Antibody substitutions against a ketosteroid isomerase-like protein

The target is a ketosteroid isomerase-like protein from Bacteroidota, possibly a single domain of it (residues written without a prefix): MSTKELVEKYFDAIINGRFEEISMYQSPSYVRWISGEGSWPFGGFQDEQRMAQIFGIIRERFPDGLKITINSIIVEGNKAVVQIRNYAKRIDGRIYDNQIVFLITVENGLITEQKEFLDTIMVNELFCGTLT

The starting antibody Fv (heavy chain H: and light chain L:, each numbered sequentially): VH: DVQLQESGPSLVKPSQTLSLTCSVTGDSITIGYWSWIRKFPGNRLEYMGYVAFDGNTLYNPSLKSRISITRDTSKNQYYLDLNSVTTEDTATYYCANLKLDYWGQGTLVTVSA VL: DIVLTQSPATLSVTPGNSVSLSCRASQSVEYRLHWYQQKSHESPRLLIKYAKQLASGIPSRFSGSGSGTDFTLSINSVETEDFGMYFCQQFKSDLTTFGGGTKLEIK

Predicted starting complex, target first:
């Protein structure tokens, strides 16, 4: 499976919430990193506890879920850059609309590294700030 | 909340097979990777291997001819078999997920005549 | 296999003092190194993830530094509850390995 093919299937599984399939594409050495370490509570490397907290916030604050659109995919060798739009309406009517870039590394047909860069001001305010 | 619990005999005779069970609750073993680790009396840790979500395994080369890690997805359990044990296999055995953020309580297995 | 060498093997310290524990890898593991604490009769507890990131629920007196082959776990103002074994673990290679451990004991 080519790097492009793998990344396309991986993001399709993510968009549609197919968690077993997501795990199939990840290496035993897989790591996930989100920009803004030290700038907001969820910046840095992730673990299952941080991921569960993020999902809880989404469930409570964004009951209609997140709507993800893939805008572009660029592949060179074993690396891919994926640009998405992540849109959600918060329960108080405020809009989360974030442009996100992923830097993906693939080794031996599996994803080993997923780095995510986004507007940390917006995500911190809407996910971690007060509800009005 | 993922919980892992080891079970099996605490005493095994040399040349026999050491067999342990890890029971997993709070998560499905059809997702992720599921490991066995042991700690020797001198406090040295050894990663023994894993069984993956798809049934594939990876074994420590030092144990390759003696180790088998299997699973039963209907019981949400996975297993360690270590053949031809010697007194050098006396250790506390742990099950854990691959990232090692969830560990069982550990079970001491003594290999003695 | 990637060999992790921890030093010192034993470190005796009076509570309130600060210590540093070393872990050296035989080849680069980049940031794919974790630190664990294990007290008597307990399972290992994750302290530091990815060389530098404090694990959830771990006191801020613990910190990690380094990358590549040389890593340090620091404990600022050791408390009596901190005594026990400390292990580093790499997951860069297909086979995960651990260091030999450092025993932190009361002086």
């Amino acid at each position: 499976m080519s790097t492009k093919e793998l990344v396309e299937k991986y993001f399709d599984a993510i968009i549609n919430g197919r968690f077993e399939e997501i795990s199939m594409y990840q290496s035993p050495s897989y790591v996930r990193w989100i920009s803004g370490e030290g700038s907001w509570p969820f910046g840095g490397f992730q673990d299952e506890q941080r991921m569960a907290q993020i999902f809880g916030i989404i469930r409570e604050r964004f009951p209609d879920g997140l709507k993800i659109t893939i805008n572009s995919i660029i592949v060179e060798g074993n690396k891919a850059v994926v640009q998405i739009r992540n849109y959600a309406k918060r329960i108080d009517g405020r809009i989360y609309d974030n442009q996100i870039v992923f830097l993906i590394t693939v080794e031996n047909g599996l994803i080993t590294e997923q780095k995510e860069f986004l507007d940390t001001i917006m995500v911190n305010e809407l996910f971690c700030g007060t509800l009005t | 909340d993922v919980q892992l619990q080891e079970s099996g005999p605490s005493l095994v005779k040399p040349s026999q097979t050491l067999s342990l069970t890890c029971s997993v609750t709070g998560d499905s073993i059809t997702i992720g990777y599921w490991s066995w680790i042991r700690k020797f009396p001198g406090n040295r840790l050894e990663y023994m291997g894993y069984v993956a979500f798809d049934g594939n395994t990876l074994y420590n080369p030092s144990l390759k001819s003696r180790i088998s890690i299997t699973r039963d997805t209907s019981k949400n359990q996975y297993y360690l078999d270590l053949n031809s044990v010697t007194t050098e296999d006396t250790a506390t055995y742990y099950c854990a997920n691959l990232k090692l953020d969830y560990w069982g309580q550990g079970t001491l297995v003594t290999v003695s005549a | 296999d990637i060999v992790l060498t921890q030093s010192p093997a034993t470190l005796s310290v009076t509570p309130g003092n600060s210590v540093s524990l070393s872990c050296r890898a035989s080849q680069s593991v980049e940031y794919r190194l974790h630190w664990y604490q294990q007290k008597s009769h307990e399972s290992p507890r994750l302290l530091i993830k990815y060389a530098k990131q404090l694990a959830s629920g771990i006191p801020s007196r613990f910190s990690g530094s380094g990358s590549g082959t040389d890593f340090t776990l620091s404990i600022n103002s050791v408390e009596t509850e901190d005594f026990g074994m400390y292990f580093c673990q790499q997951f860069k290679s297909d086979l995960t390995t651990f260091g030999g451990g450092t025993k932190l004991e009361i002086k």

All structures and binding changes here come from a computational model that judges predicted interfaces, and none is measured.

1. L:S56->L, in CDR-L2, is predicted to weaken binding. The serine hydrogen-bonds to the target's Q49, whereas the leucine has no polar group to offer and finds no lasting contact. Losing that bond without any packing in return is the likely cost. The starting design remains the incumbent.

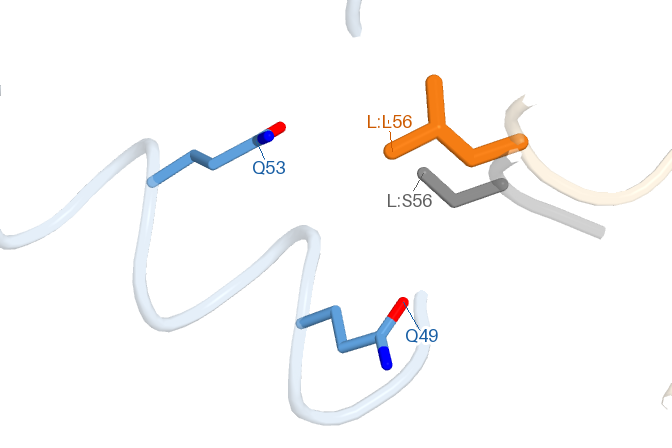
L:S56->L near target Q49 and Q53, with the old side chain in gray, the new one in orange and target residues in blue. Here and below, any dashes link polar atoms that lie close in one sampled model; the text counts only contacts that most of the models share.

2. Combining H:F53->N in CDR-H2 with L:Y31->D in CDR-L1 gives a large predicted loss. In the incumbent, H:F53 lies against S23 and M24, while L:Y31 rests on V31 and F45 and hydrogen-bonds to E113. The variant cannot be placed reliably on the target, so its contacts are unknown. Both rings give way to small polar groups, and the aspartate would bring negative charge toward E113. Either change could be responsible, and neither is kept.

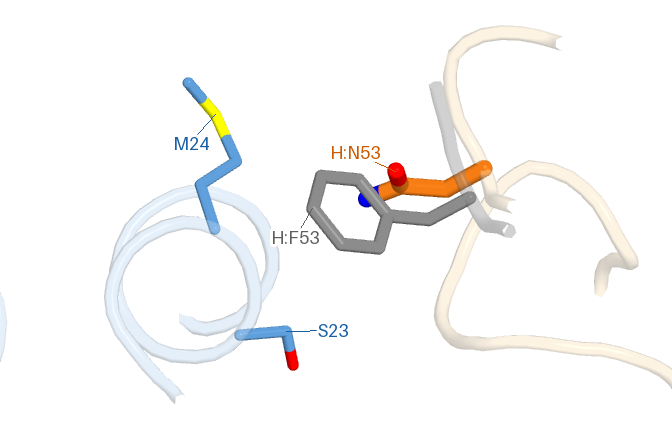
H:F53->N beside target S23 and M24, with the variant superposed on the incumbent's pose.

3. With H:A52->G, in CDR-H2, predicted affinity is lower. Neither residue touches the target consistently, so the contacts do not explain the result. Glycine may loosen the loop that presents the neighboring H:F53, but that is conjecture. The alanine stays.

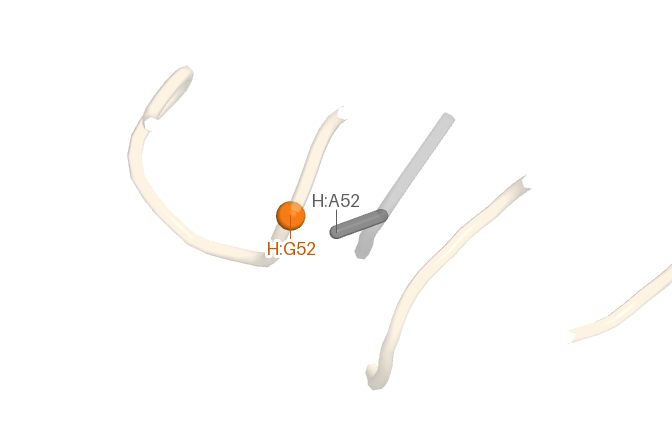
H:A52->G, with no target residue near enough to be drawn.

4. H:F53->L together with L:Y31->M is predicted to weaken binding greatly. The leucine still covers S23 and M24 and also reaches E20. The methionine keeps F45 but gives up V31 and the hydrogen bond to E113, while L:R32 now leans on V31. The visible damage is on the light chain, which makes L:Y31->M the likelier cause, although leucine may also be a poorer fit than a flat ring. The incumbent stands.

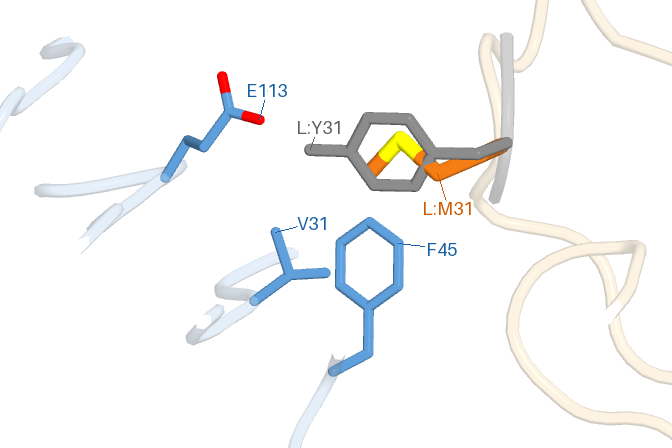
L:Y31->M with target V31, F45 and E113.

5. A large predicted loss follows from L:Y50->L in CDR-L2 paired with L:K92->V in CDR-L3. L:Y50 covers the hydrophobic patch formed by V31 and F45 and hydrogen-bonds to the backbone of Q46, while L:K92 only grazes S29. The model finds no dependable pose for this variant. Leucine lacks both the reach and the hydroxyl of tyrosine, so I suspect that substitution more, though the pair does not separate the two. Both are dropped.

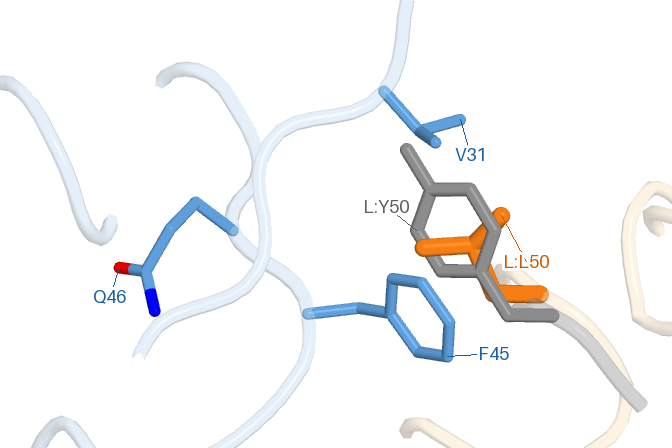
L:Y50->L with target V31, F45 and Q46.

6. H:K99->R, in CDR-H3, leaves predicted affinity essentially unchanged. The lysine hydrogen-bonds to the backbone of Y30, and the arginine keeps that bond while also reaching the backbone of P28. Elsewhere, L:R32 settles against V31, and H:D27 is no longer close to the like-charged E48. None of this adds up to a net benefit, which suggests that either long, basic donor serves the site. The incumbent keeps its lysine.

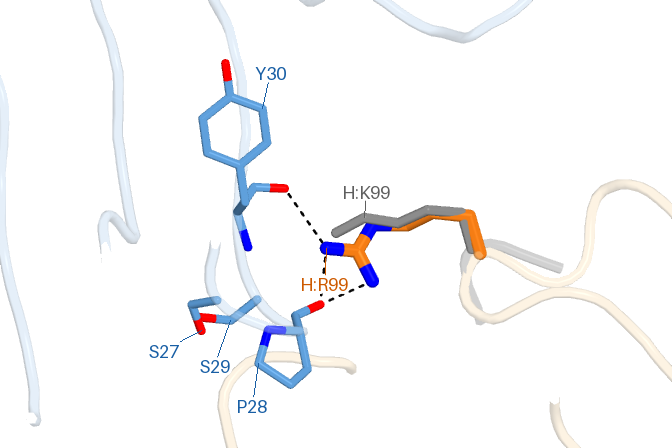
H:K99->R alongside target S27, P28, S29 and Y30.

7. Predicted affinity is much lower with H:Y33->V, in CDR-H1. The tyrosine lies against P28 and hydrogen-bonds to the backbone of Q26. Valine still touches the proline but cannot make the bond, and new contacts from L:R32 to V31 and a salt bridge from L:K52 to E37 do not compensate. Hydrophobic contact with P28 is apparently not enough here, and the broad ring and its hydroxyl probably both contribute. The tyrosine is retained.

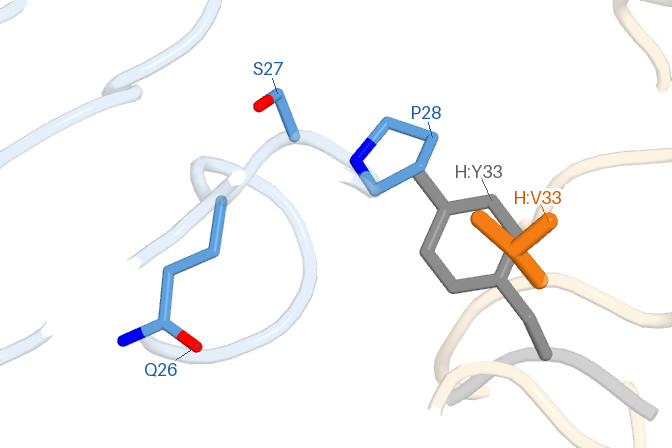
H:Y33->V with target Q26, S27 and P28.

8. H:L98->G in CDR-H3, combined with L:S56->L, is predicted to weaken binding. Glycine gives up the leucine's contact with P28. L:L56 does rest against Q49 this time, but still cannot replace the serine's hydrogen bond. Because L:S56->L produces a predicted loss on its own in variant 1, the cost of the glycine is uncertain. Neither substitution goes forward.

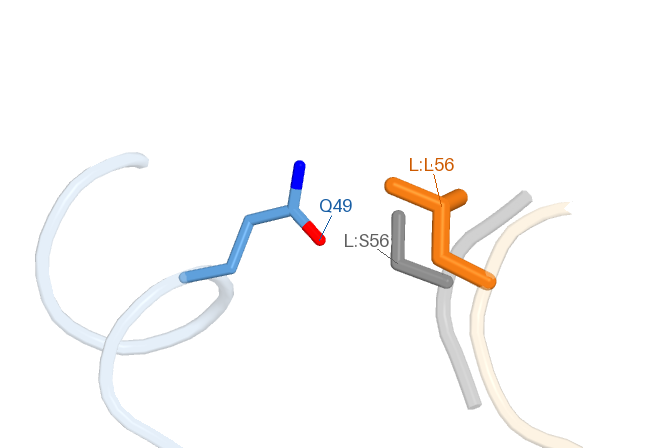
L:S56->L next to target Q49.

9. L:K49->Q, in the framework just before CDR-L2, is predicted to strengthen binding. The lysine's salt bridge with D47 becomes a neutral hydrogen bond to the same residue, and L:Y31 now also packs against E113. The contacts alone do not make clear why giving up a salt bridge should help. One possibility is that glutamine satisfies D47 while costing less to strip of water than a charged amine. This variant becomes the incumbent.

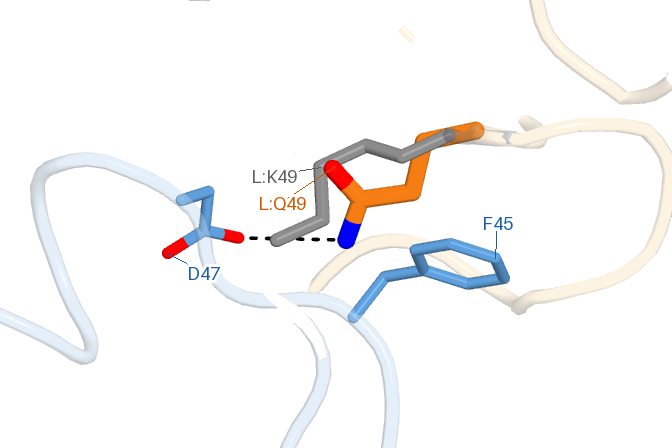
L:K49->Q with target F45 and D47.

10. L:Y31->N with L:F91->I, in CDR-L3, brings a large predicted loss. In the incumbent, L:Y31 spans V31, F45 and E113, and L:F91 sits on S29 and V31. No reliable pose emerges for the variant. Shrinking two rings that converge on V31 plausibly leaves that patch poorly covered, but their separate shares cannot be read from this pair. The incumbent is unchanged.

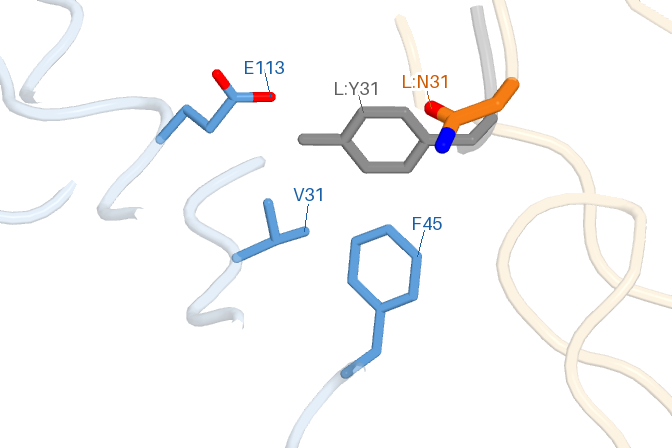
L:Y31->N with target V31, F45 and E113, the variant overlaid on the incumbent's pose.

11. For H:L98->F, predicted affinity is lower. Phenylalanine touches P28 just as leucine does. The other changes look favorable, since L:S56 regains its hydrogen bond to Q49 and H:D101 is no longer near the like-charged D47. The contacts therefore do not account for the result, though the larger ring may fit awkwardly at the base of CDR-H3. Leucine stays.

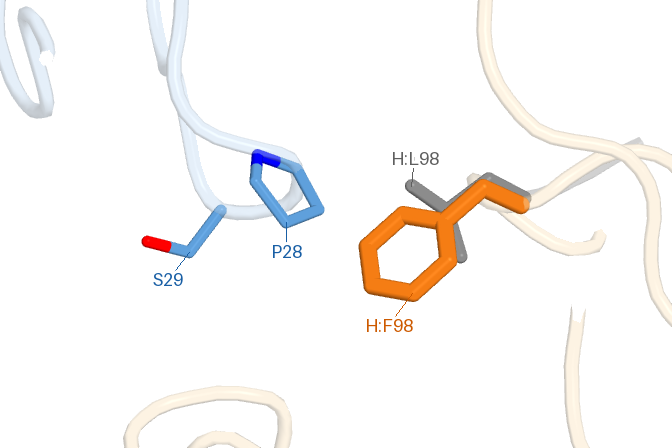
H:L98->F beside target P28 and S29.

12. H:Y33->E is predicted to weaken binding sharply. Glutamate holds neither the backbone of Q26 nor P28, and H:Y50 loses its contact with the proline as well. L:S56 bonds to Q49 again, and H:D27 and H:D101 are no longer close to the target's acids, but this does not rescue the variant. A carboxylate is a poor partner for a proline ring and cannot donate to a backbone carbonyl. Together with the valine result, this suggests that the site needs both the ring and the donor of tyrosine, which remains in place.

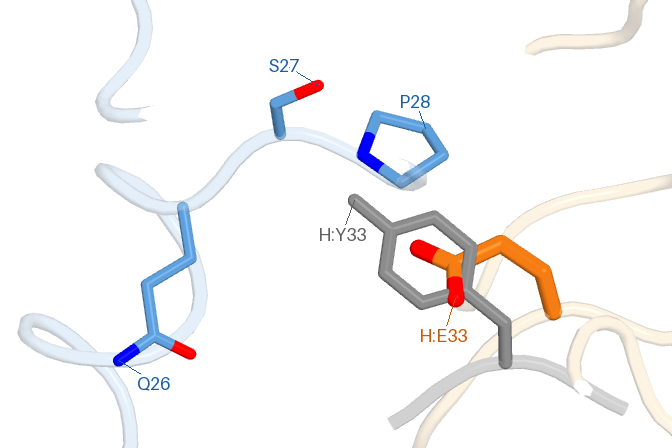
H:Y33->E with target Q26, S27 and P28.

13. Pairing L:Y31->N with L:Q49->R gives a large predicted loss. The substitutions remove the tyrosine from V31, F45 and E113 and replace the glutamine that bonds to D47, and the complex can no longer be modelled with confidence. L:Y31->N is shared with variant 10, which makes it a suspect, but it is never seen alone. The arginine also restores a positive charge where glutamine is favored over lysine. Neither is adopted.

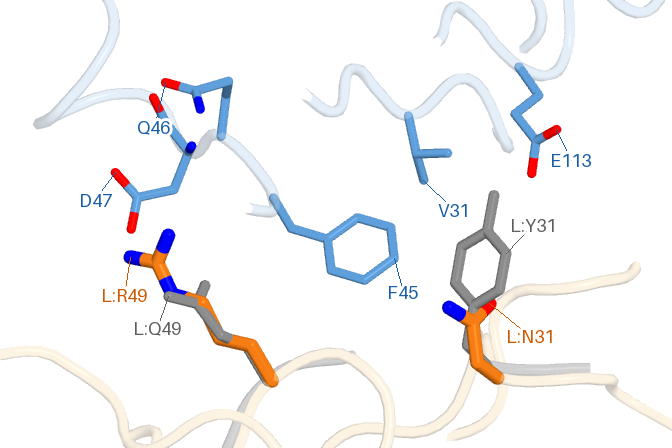
L:Y31->N and L:Q49->R with target V31, F45, Q46, D47 and E113, the variant superposed on the incumbent's pose.

14. H:D101->T in CDR-H3, together with L:Y31->R, gives a predicted gain. Threonine removes a negative charge that sat close to D47, and it only brushes E48. Arginine gives up the tyrosine's contacts with V31 and E113, but stays against F45 and forms a salt bridge with E37. There are apparent costs, as L:E30 now lies near the like-charged E113 and H:F53 loses S23.

Both substitutions suit an acidic surface, and neither can be credited alone. The variant does show that an aromatic ring is dispensable at light-chain position 31 in this setting. Methionine also keeps F45 in variant 4, so the ability to pair with a nearby acid may be what distinguishes arginine. Both substitutions enter the incumbent.

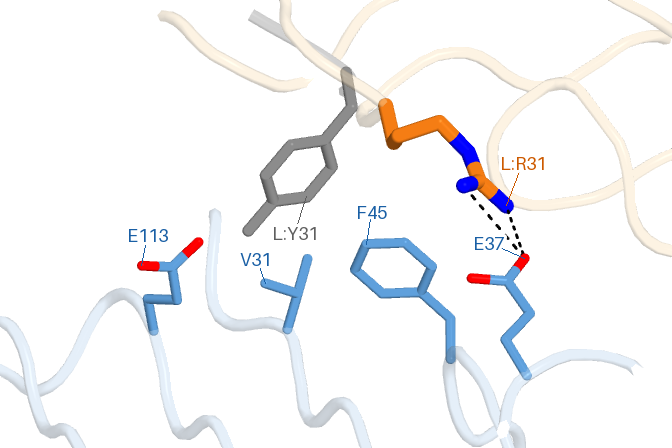
L:Y31->R with target V31, E37, F45 and E113.

15. L:Q53->A, in CDR-L2, lowers predicted affinity. The glutamine lies against F45 and hydrogen-bonds to its backbone, and alanine is too short to do either. This position seems to need both length and a polar tip, so the glutamine is kept.

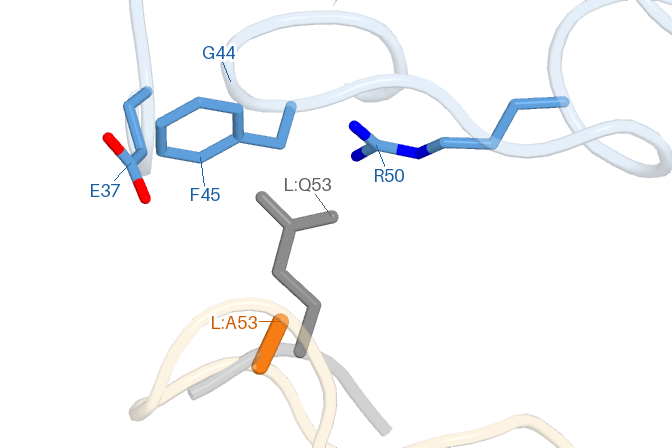
L:Q53->A among target E37, G44, F45 and R50.

16. With H:L100->R, in CDR-H3, predicted affinity is higher. The leucine makes no consistent contact with the target, whereas the arginine lies along E48 and forms a salt bridge with it. H:L98 loses its contact with P28, but the new charge pair apparently outweighs that. The variant becomes the incumbent.

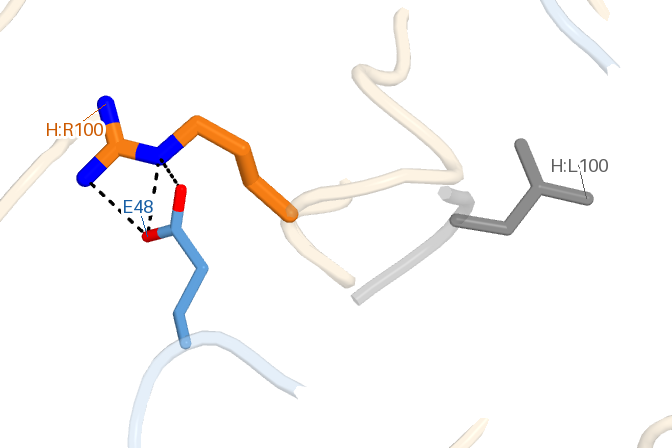
H:L100->R with target E48, the previous binder superposed on the new pose.

The best design carries L:K49->Q, H:D101->T, L:Y31->R and H:L100->R. Its interface is modelled with confidence, and its predicted affinity is much higher than that of the starting design.

Final sequence: VH: DVQLQESGPSLVKPSQTLSLTCSVTGDSITIGYWSWIRKFPGNRLEYMGYVAFDGNTLYNPSLKSRISITRDTSKNQYYLDLNSVTTEDTATYYCANLKRTYWGQGTLVTVSA VL: DIVLTQSPATLSVTPGNSVSLSCRASQSVERRLHWYQQKSHESPRLLIQYAKQLASGIPSRFSGSGSGTDFTLSINSVETEDFGMYFCQQFKSDLTTFGGGTKLEIK

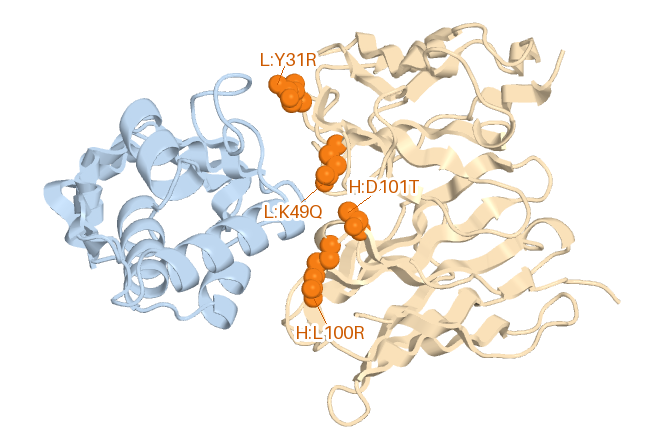
The whole final complex, with the target in pale blue, the binder in pale orange and the side chains that differ from the start as orange spheres.

The predictions favor a binder that covers two hydrophobic sites and hydrogen-bonds to the backbone around them. At P28, H:Y33 has the clearest support, since its ring covers the proline while it bonds to the backbone of Q26. H:Y50 adds packing there, and either lysine or arginine at heavy-chain position 99 can bond to the backbone of Y30. At V31 and F45, the favored arrangement retains the rings of L:Y50 and L:F91, though these are only changed in pairs with other residues. It also keeps the long polar L:Q53 on F45, and L:R32 against V31 and the backbone of S29 and T112. Toward the edge, H:F53 and H:I31 lie against M24 and E20.

Around these sites the target is acidic, and the predictions favor matching each acid individually. Arginine at heavy-chain position 100 pairs with E48. Arginine at light-chain position 31 pairs with E37 and is favored in combination with a neutral residue at heavy-chain position 101. More positive charge is not always preferred, since glutamine at light-chain position 49 outperforms lysine opposite D47.

The predictions argue against replacing H:Y33 with a small or acidic residue, shortening L:Q53, and exchanging two interface rings at once for smaller side chains. They also disfavor leucine in place of L:S56, phenylalanine in place of H:L98 and glycine in place of H:A52, even though that alanine makes no lasting contact with the target.